# Side-chain changes in a minibinder against a bacterial N-acetyltransferase domain protein

The target was a bacterial protein containing an N-acetyltransferase domain, and the binder was a helical minibinder of 87 residues.

Target sequence: MNAYTLQSIRYNDAPDALRRRFALLHQRVDPDDAFAPDGPPPVIHDPRLDAMSFYASTRSNGEVVSYAAVVRKTIAHAGKRFSIGGLSWVATDPAHRRAGLGARTVSAATQWMAASGLDIGVFTCDPPLARFYARAGDWPIAAHVTLIGSRAAGALRSDTLNKVVLMRLFTAKARAAEAELSRATIDLDLPPGQFL

Starting binder sequence: MHLQGHRGFREQARQFLRQAREYARRYGDRRLLRRLERALRRIIRDFRREARAVAHDRRGADRVAAKHFLRINDLFQRLDRAAARAA

Predicted complex (target, then binder):
Amino acid sequence: MNAYTLQSIRYNDAPDALRRRFALLHQRVDPDDAFAPDGPPPVIHDPRLDAMSFYASTRSNGEVVSYAAVVRKTIAHAGKRFSIGGLSWVATDPAHRRAGLGARTVSAATQWMAASGLDIGVFTCDPPLARFYARAGDWPIAAHVTLIGSRAAGALRSDTLNKVVLMRLFTAKARAAEAELSRATIDLDLPPGQFL
Amino acid sequence: MHLQGHRGFREQARQFLRQAREYARRYGDRRLLRRLERALRRIIRDFRREARAVAHDRRGADRVAAKHFLRINDLFQRLDRAAARAA
């Protein structure tokens, strides 16, 4: 008997109660965020990114204990446009880590991303987590890629943040552009303060 | 409220502090570290106050985020210049 259910929903379609459970998980994992649980649920993902949420809930009370989202957008690079997906807001409740939920949630999100017609999967992680993503979703390190949030001054950068870039090329279009993608600065053209 | 911008800001602040502490450890420059830490704390305070005031206004939140990311970027530049002089 599995004590957890793994589900997905478009974040933009998620009811407020479910969005609150996502936010409460992140507050438990990273309590420095300024979140008031008795207020309206915070907007975890910018609606413009049309995130697909993947989450594990306990069967006993429906508490969300593991989360990963695939955020999406189209970017311009080397004179071409590519659709991209990236893993975002990956978190697992420390009290539930022994069940392998983080890997299962990331695997589900990754499989969905790879099957969605997106050209490129790309995001960053702290260096110790690169092995986790390699195992959970076959995410390789893109050692010669720098991701930037935008061209604006002060935009977040993978090199300044000391993050590892993880990238997969899913479509023939993206693979044909591998030379232009694998040793590059890739502009995500995200709203201010956002990054993958 | 748009937590995506808050998370990006927090990651930037954490990374700056990590790099500033490494610089101070490498070159023994505790005085610069203390000044940069105070400057960062002021930026964090200002960001939290201003972000709260625009919590449900996406355009306002974008403007506040952009402003304070530039302020931390200025701290990174100060640290880079100090590291270049010390090398």
């Amino acid at each position: 008997m599995n004590a957890y259910t793994l589900q997905s929903i478009r974040y933009n379609d998620a009811p407020d109660a479910l969005r609150r459970r996502f936010a409460l998980l992140h507050q438990r994992v990273d309590p420095d965020d300024a979140f008031a649980p008795d207020g309206p649920p915070p907007v975890i993902h910018d609606p413009r990114l049309d995130a697909m949420s993947f989450y594990a809930s306990t069967r006993s009370n429906g508490e969300v204990v593991s989360y990963a989202a695939v955020v999406r957008k189209t970017i311009a690079h080397a004179g071409k446009r590519f659709s991209i997906g990236g893993l975002s807001w990956v978190a697992t409740d420390p009290a539930h880590r022994r069940a392998g939920l983080g890997a299962r949630t990331v695997s589900a999100a990754t499989q969905w991303m790879a099957a969605s017609g997106l050209d490129i999967g790309v995001f960053t992680c702290d260096p110790p987590l690169a092995r986790f993503y390699a195992r959970a979703g076959d995410w390789p390190i893109a050692a010669h890629v720098t991701l930037i949030g935008s061209r604006a001054a002060g935009a977040l950068r993978s090199d300044t943040l000391n993050k590892v870039v993880l990238m997969r090329l899913f479509t023939a279009k993206a693979r044909a552009a591998e030379a232009e993608l694998s040793r590059a600065t890739i502009d995500l053209d995200l709203p201010p303060g956002q990054f993958l | 409220m748009h937590l995506q911008g808050h998370r990006g800001f927090r990651e930037q602040a954490r990374q700056f502090l990590r790099q500033a502490r490494e610089y101070a450890r490498r070159y023994g420059d505790r005085r610069l570290l203390r000044r940069l830490e105070r400057a960062l704390r002021r930026i964090i305070r200002d960001f939290r106050r201003e972000a709260r005031a625009v919590a449900h206004d996406r355009r306002g939140a974008d403007r506040v985020a952009a402003k304070h990311f530039l302020r931390i970027n200025d701290l990174f530049q100060r640290l880079d210049r100090a590291a270049a002089r010390a090398a």

The site lay mostly on target loops: an acidic stretch from Asp30 to Asp33, a nonpolar stretch from Pro40 to Ile44, Trp89, and segments around Gly154 and Pro192. The target's Arg48, Thr160 and Leu161 sat in helices. All structures and binding outcomes here were predictions, with no experimental measurements behind them.

## Round 1: Gln4His

Introduced into the starting design, Gln4His produced a predicted loss in binding. Gln4, early in the binder's first helix, had rested against target Gln194. The variant could not be placed reliably on the target, so the histidine's contacts were unknown.

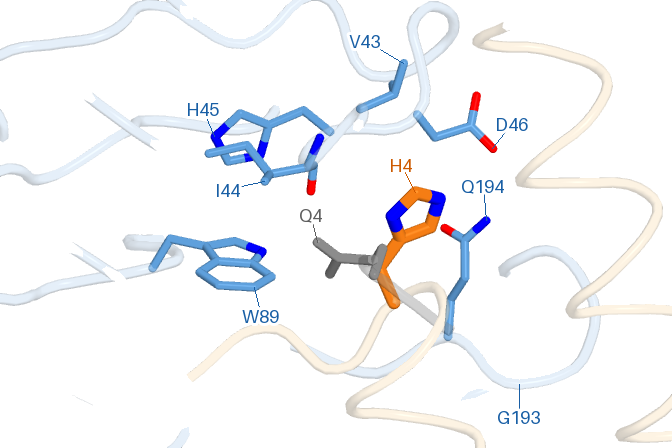
Gln4His near target Ile44, Trp89 and Gln194, with the old side chain gray, the new one orange and target residues blue. The close-ups each come from a single predicted structure, whose polar contacts are dashed; the discussion ignores those that don't recur across predictions.

## Round 2: Leu3Asp, Arg7Val and Asn73Thr

When Leu3Asp, Arg7Val and Asn73Thr were introduced together, modelled binding weakened. Leu3 had nestled against target Pro42, Ile44 and Trp89, Arg7 against that same tryptophan, and Asn73 against target Gly154. No dependable complex emerged. A charge in the leucine's nonpolar niche was plausibly costly, but that change was not isolated.

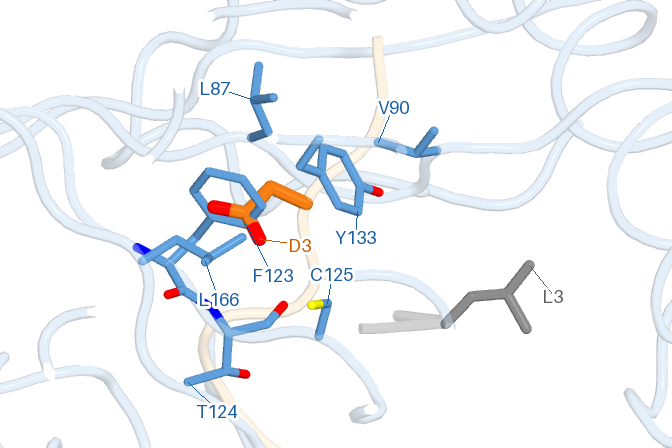
Leu3Asp, overlaid on the earlier design's pose, with target Leu87, Val90 and Phe123.

## Round 3: Gly5Tyr

Where Gly5Tyr was made, predicted affinity climbed, and the variant became the running best. This first-helix glycine had only grazed target Gly193. Tyrosine lay against target Gly193 and Gln194 and hydrogen-bonded to the latter, suggesting that its ring filled unused space while adding a polar link.

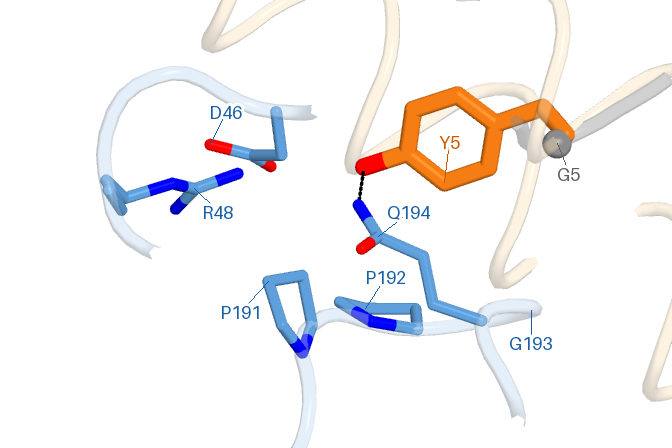
Gly5Tyr beside target Gly193 and Gln194.

## Round 4: Asp62Trp

With Asp62Trp on the binder, computed affinity decreased sharply relative to the running best. Asp62, in the third helix, had formed a salt bridge with target Arg48. A bulky, neutral ring could not supply that charge pairing, a likely cause, although the variant's placement was uncertain.

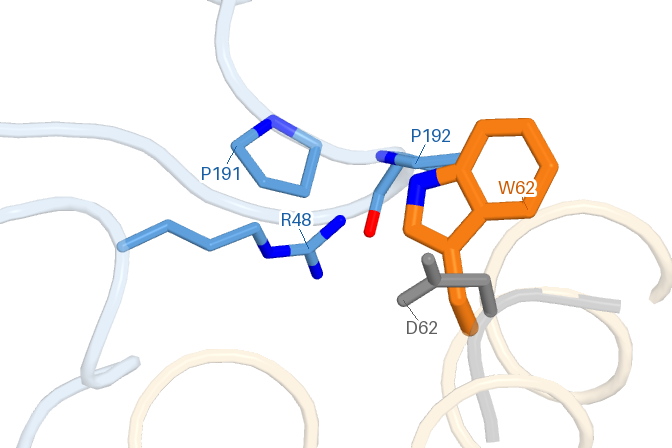
Asp62Trp, overlaid on the earlier design's pose, with target Arg48, Pro191 and Pro192.

## Round 5: Arg10Gln

The predicted outcome of Arg10Gln was a loss in binding. From the first helix, Arg10 had made salt bridges to target Asp30 and Asp32, whereas glutamine only brushed target Asp30 and Pro31. This acidic loop appeared to prefer a long, positive side chain.

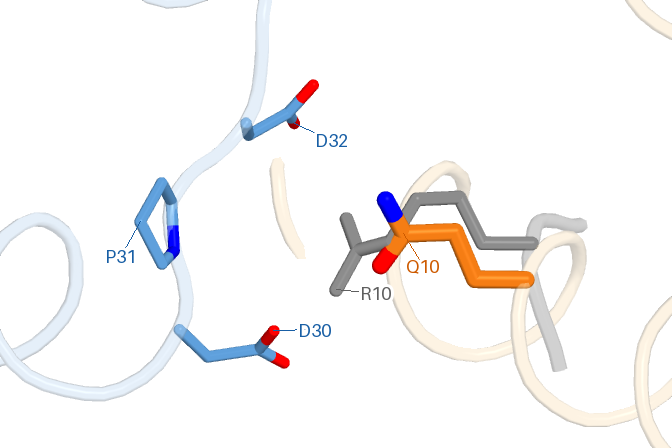
Arg10Gln beside target Asp30, Pro31 and Asp32.

## Round 6: Ala66Met

In silico, Ala66Met lowered affinity for the target. Both side chains at this third-helix position leaned on target Pro192, so methionine's extra length found no new partner.

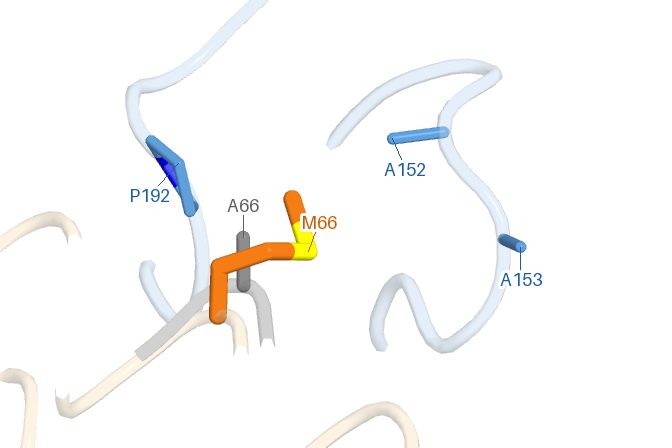
Ala66Met with target Ala152, Ala153 and Pro192.

## Round 7: Arg10Asn, Gln15Tyr and Phe69Ile

Introduced into the running best, Arg10Asn, Gln15Tyr and Phe69Ile produced a loss in predicted binding. Position 10 traded its salt bridges for a hydrogen bond to target Asp32. Tyr15 spread beyond target Leu161 to Thr160 and Asn162, while Ile69 kept target Leu156 and exchanged Gly193 for Gly154. The lost charge echoed round 5, but any of these changes could have contributed.

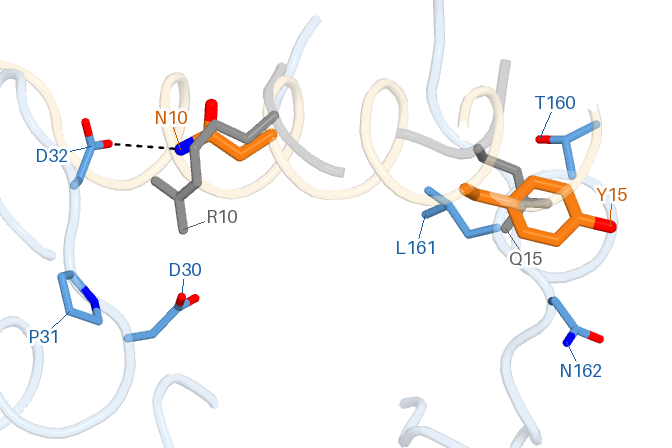
Gln15Tyr and Arg10Asn with target Asp30 to Asp32 and Thr160 to Asn162.

## Round 8: Leu3Val, Gln12Asp and Asp62Thr

When Leu3Val, Gln12Asp and Asp62Thr were introduced, predicted binding was greatly weakened. The changes shortened the side chain beside target Ile44 and Trp89, put a charge where Gln12 had met target Leu156, and removed the acid paired with target Arg48. Their effects could not be separated, and no trustworthy bound structure resulted.

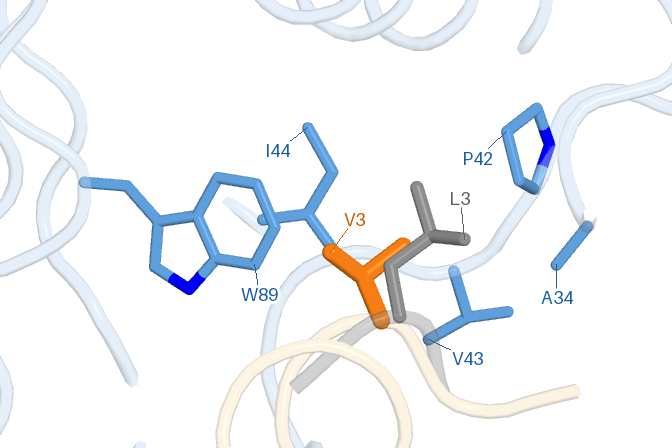
Leu3Val, overlaid on the earlier design's pose, with target Pro42, Ile44 and Trp89.

## Round 9: Asp62Asn

Where Asp62Asn was made, modelled affinity fell steeply. The new contacts were uncertain, but asparagine nearly matches aspartate in size while lacking its charge. This pointed to the negative charge near target Arg48 as the important feature.

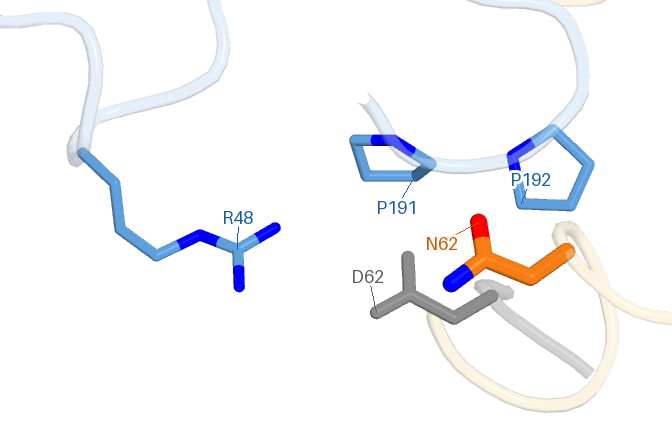
Asp62Asn with target Arg48, Pro191 and Pro192.

## Round 10: Ala66Leu

With Ala66Leu on the binder, expected affinity decreased relative to the running best. Like methionine, leucine simply retained alanine's contact with target Pro192. Together, the two variants suggested that a small side chain fitted this spot better.

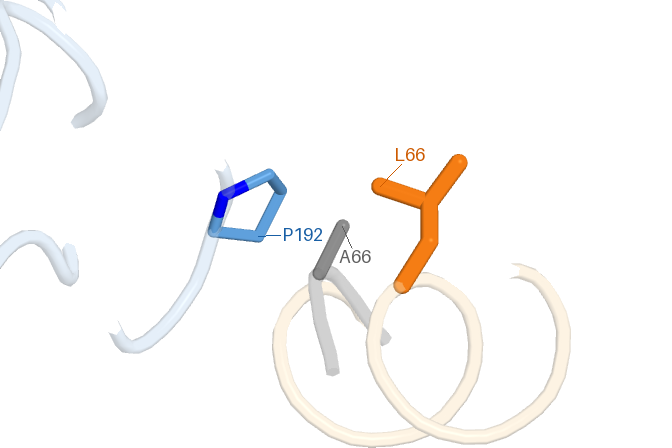
Ala66Leu beside target Pro192.

## Round 11: Gln19Glu

The computed outcome of Gln19Glu was a large loss in binding. Gln19, in the first helix, had scarcely reached target Thr160, and the variant had no well-defined placement. So faint a contact did not explain the size of the loss.

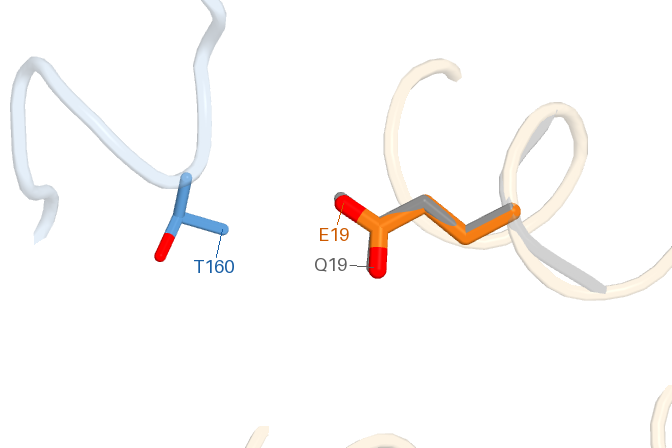
Gln19Glu, overlaid on the earlier design's pose, with target Thr160.

## Round 12: Tyr5Trp

In silico, Tyr5Trp reduced affinity. Tryptophan still covered target Gly193 but lost tyrosine's packing and hydrogen bond with target Gln194. An aromatic ring alone apparently did not reproduce tyrosine's fit.

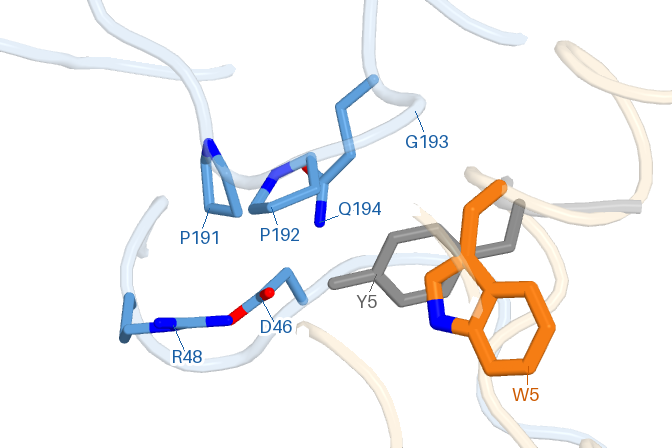
Tyr5Trp beside target Gly193 and Gln194.

## Round 13: Phe69Pro

Introduced into the running best, Phe69Pro produced a large gain in predicted binding and was carried forward. Phenylalanine had lain against target Leu156 and Gly193, while proline only skimmed target Gly154. Elsewhere, binder Met1 and Arg10 gained hydrogen bonds to the backbones of target Val43 and Pro31, respectively, and binder Ala65 met target Pro192, though binder Tyr5 lost its hydrogen bond. Proline tends to bend helices and may have reseated the third helix, but its own contacts did not explain the gain.

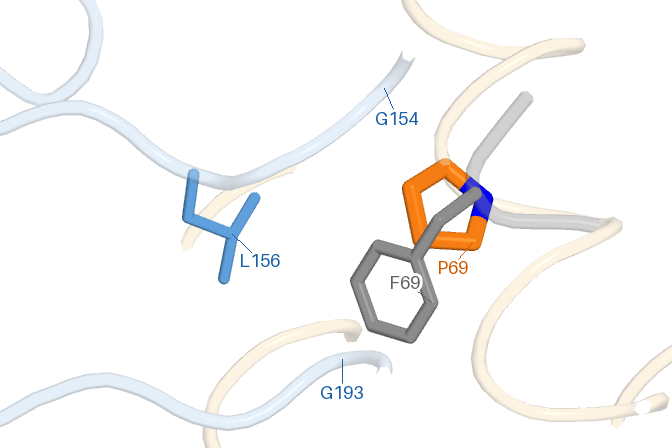
Phe69Pro with target Gly154, Leu156 and Gly193.

## Round 14: Asp62Glu, Pro69Asn and Asn73Trp

When Asp62Glu, Pro69Asn and Asn73Trp were introduced, modelled binding improved, and all three third-helix changes joined the running best. Glu62 stayed negative but rested on target Pro191, without the salt bridge to target Arg48. Asn69, like proline, made only glancing contacts. Trp73 covered target Ala153 and Gly154, where asparagine had hardly reached. A broad ring can suit such small residues, though no single change could be credited.

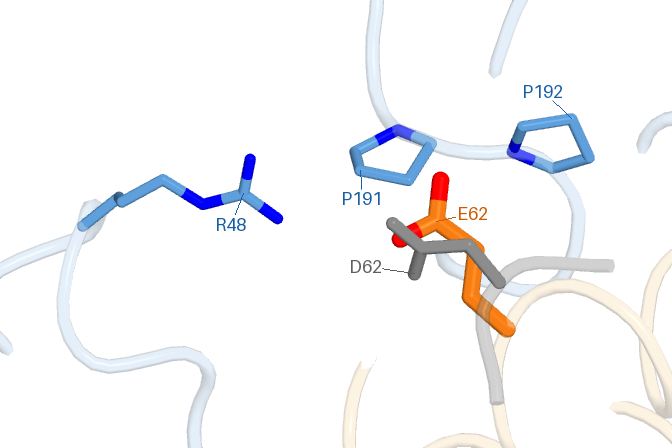
Asp62Glu with target Arg48, Pro191 and Pro192.

## Round 15: Gln12Arg

Where Gln12Arg was made, predicted affinity dropped. At this first-helix position, arginine kept glutamine's contact with target Leu156 and its hydrogen bond to the target backbone at Gly154, adding another at Ala155. Binder Phe76 lost contact with target Thr160, but the contacts gave no clear cause.

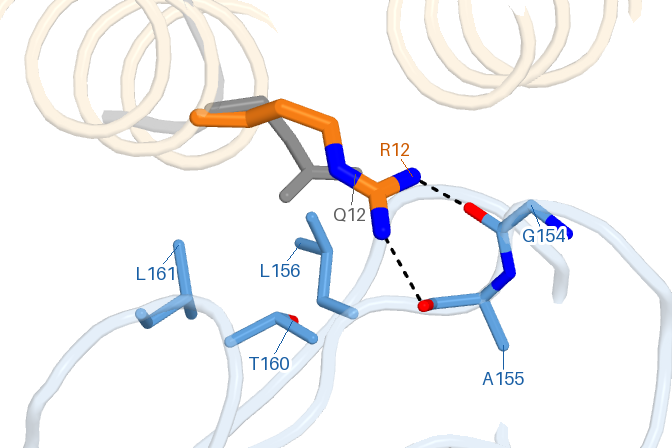
Gln12Arg beside target Gly154, Ala155 and Leu156.

## Round 16: Gln15Tyr

With Gln15Tyr alone, computed affinity decreased greatly relative to the running best. Tyrosine again spanned target Thr160 to Asn162, where glutamine had met only Leu161. However, target Thr160 lost both its backbone hydrogen bond with binder Gln19 and its contact with binder Phe76. The larger ring may have displaced these neighbors.

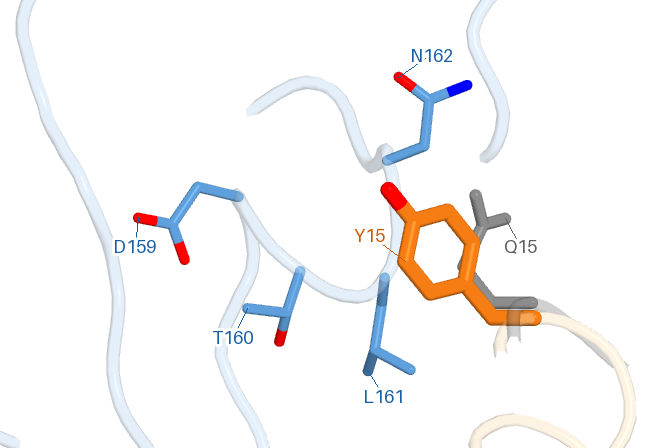
Gln15Tyr beside target Thr160, Leu161 and Asn162.

## Round 17: Arg14Lys, His56Met and Phe76His

The predicted outcome of Arg14Lys, His56Met and Phe76His was weaker binding. Lys14, although still positive, lost arginine's salt bridge to target Asp30. Met56, in a binder loop, added target Pro41 to the contact with Pro40, while His76 retained little of phenylalanine's contact with target Thr160. The losses may have outweighed the added packing, but none was tested separately.

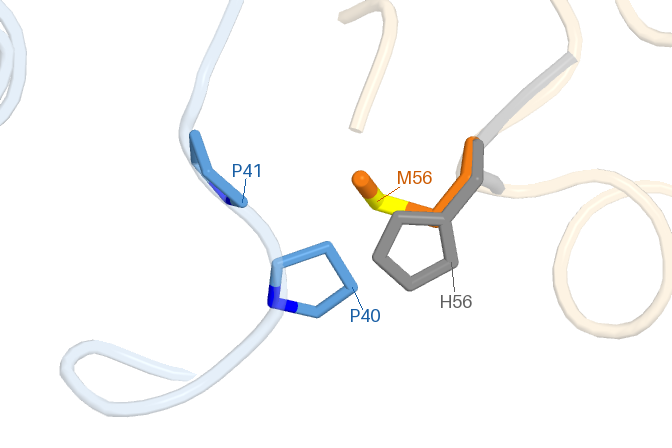
His56Met beside target Pro40 and Pro41.

## Round 18: Asn69Phe

In silico, Asn69Phe left affinity essentially unaltered, and the running best kept asparagine. Phenylalanine regained its packing against target Leu156 and Gly193, while binder Gln12 and Gln19 lost their hydrogen bonds to the target backbone. These effects may have cancelled, and the large effect of round 13 seemed specific to proline or to that earlier design.

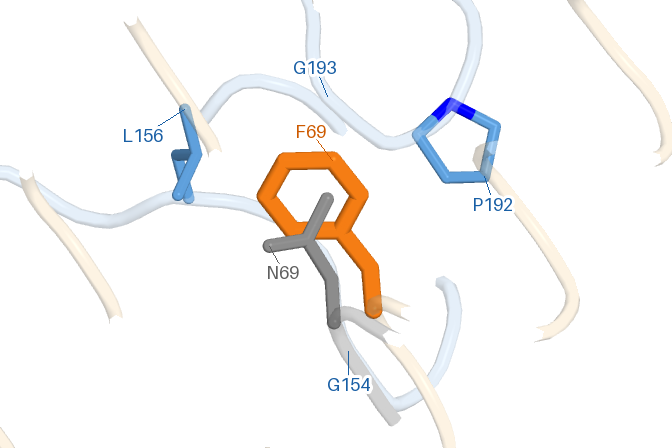
Asn69Phe with target Gly154, Leu156 and Gly193.

## The best design and what the predictions favored

The best design came from round 14. It differed from the start by Gly5Tyr, Asp62Glu, Phe69Asn and Asn73Trp, and was predicted to bind far better, with a confidently modelled interface.

Final binder sequence: MHLQYHRGFREQARQFLRQAREYARRYGDRRLLRRLERALRRIIRDFRREARAVAHDRRGAERVAAKHNLRIWDLFQRLDRAAARAA

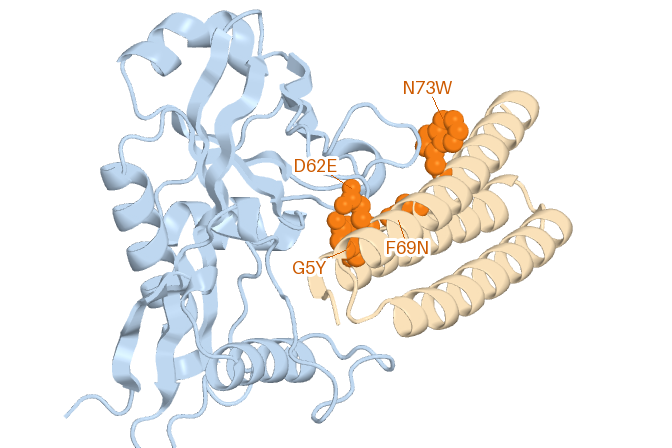
The whole final complex, with the target pale blue, the binder pale orange and side chains that differ from the start as orange spheres.

Along the binder's first helix, the predictions favored nonpolar Leu3 against target Ile44 and Trp89, Tyr5 against target Gly193 and Gln194, and arginines at 10 and 14 facing the acidic loop. Neutral glutamines at 12, 15 and 19 suited the target segment from Gly154 to Leu161. Along the third helix, they favored an acid at 62, a small residue at 66 and tryptophan at 73, while position 69 needed no close packing. Evidence for positions 3, 14 and 73 came only from combined changes.

The predictions argued against neutralizing binder positions 10 or 62, making 19 acidic, replacing Tyr5 with tryptophan, or enlarging 12, 15 or 66, even when the larger side chain touched more of the target.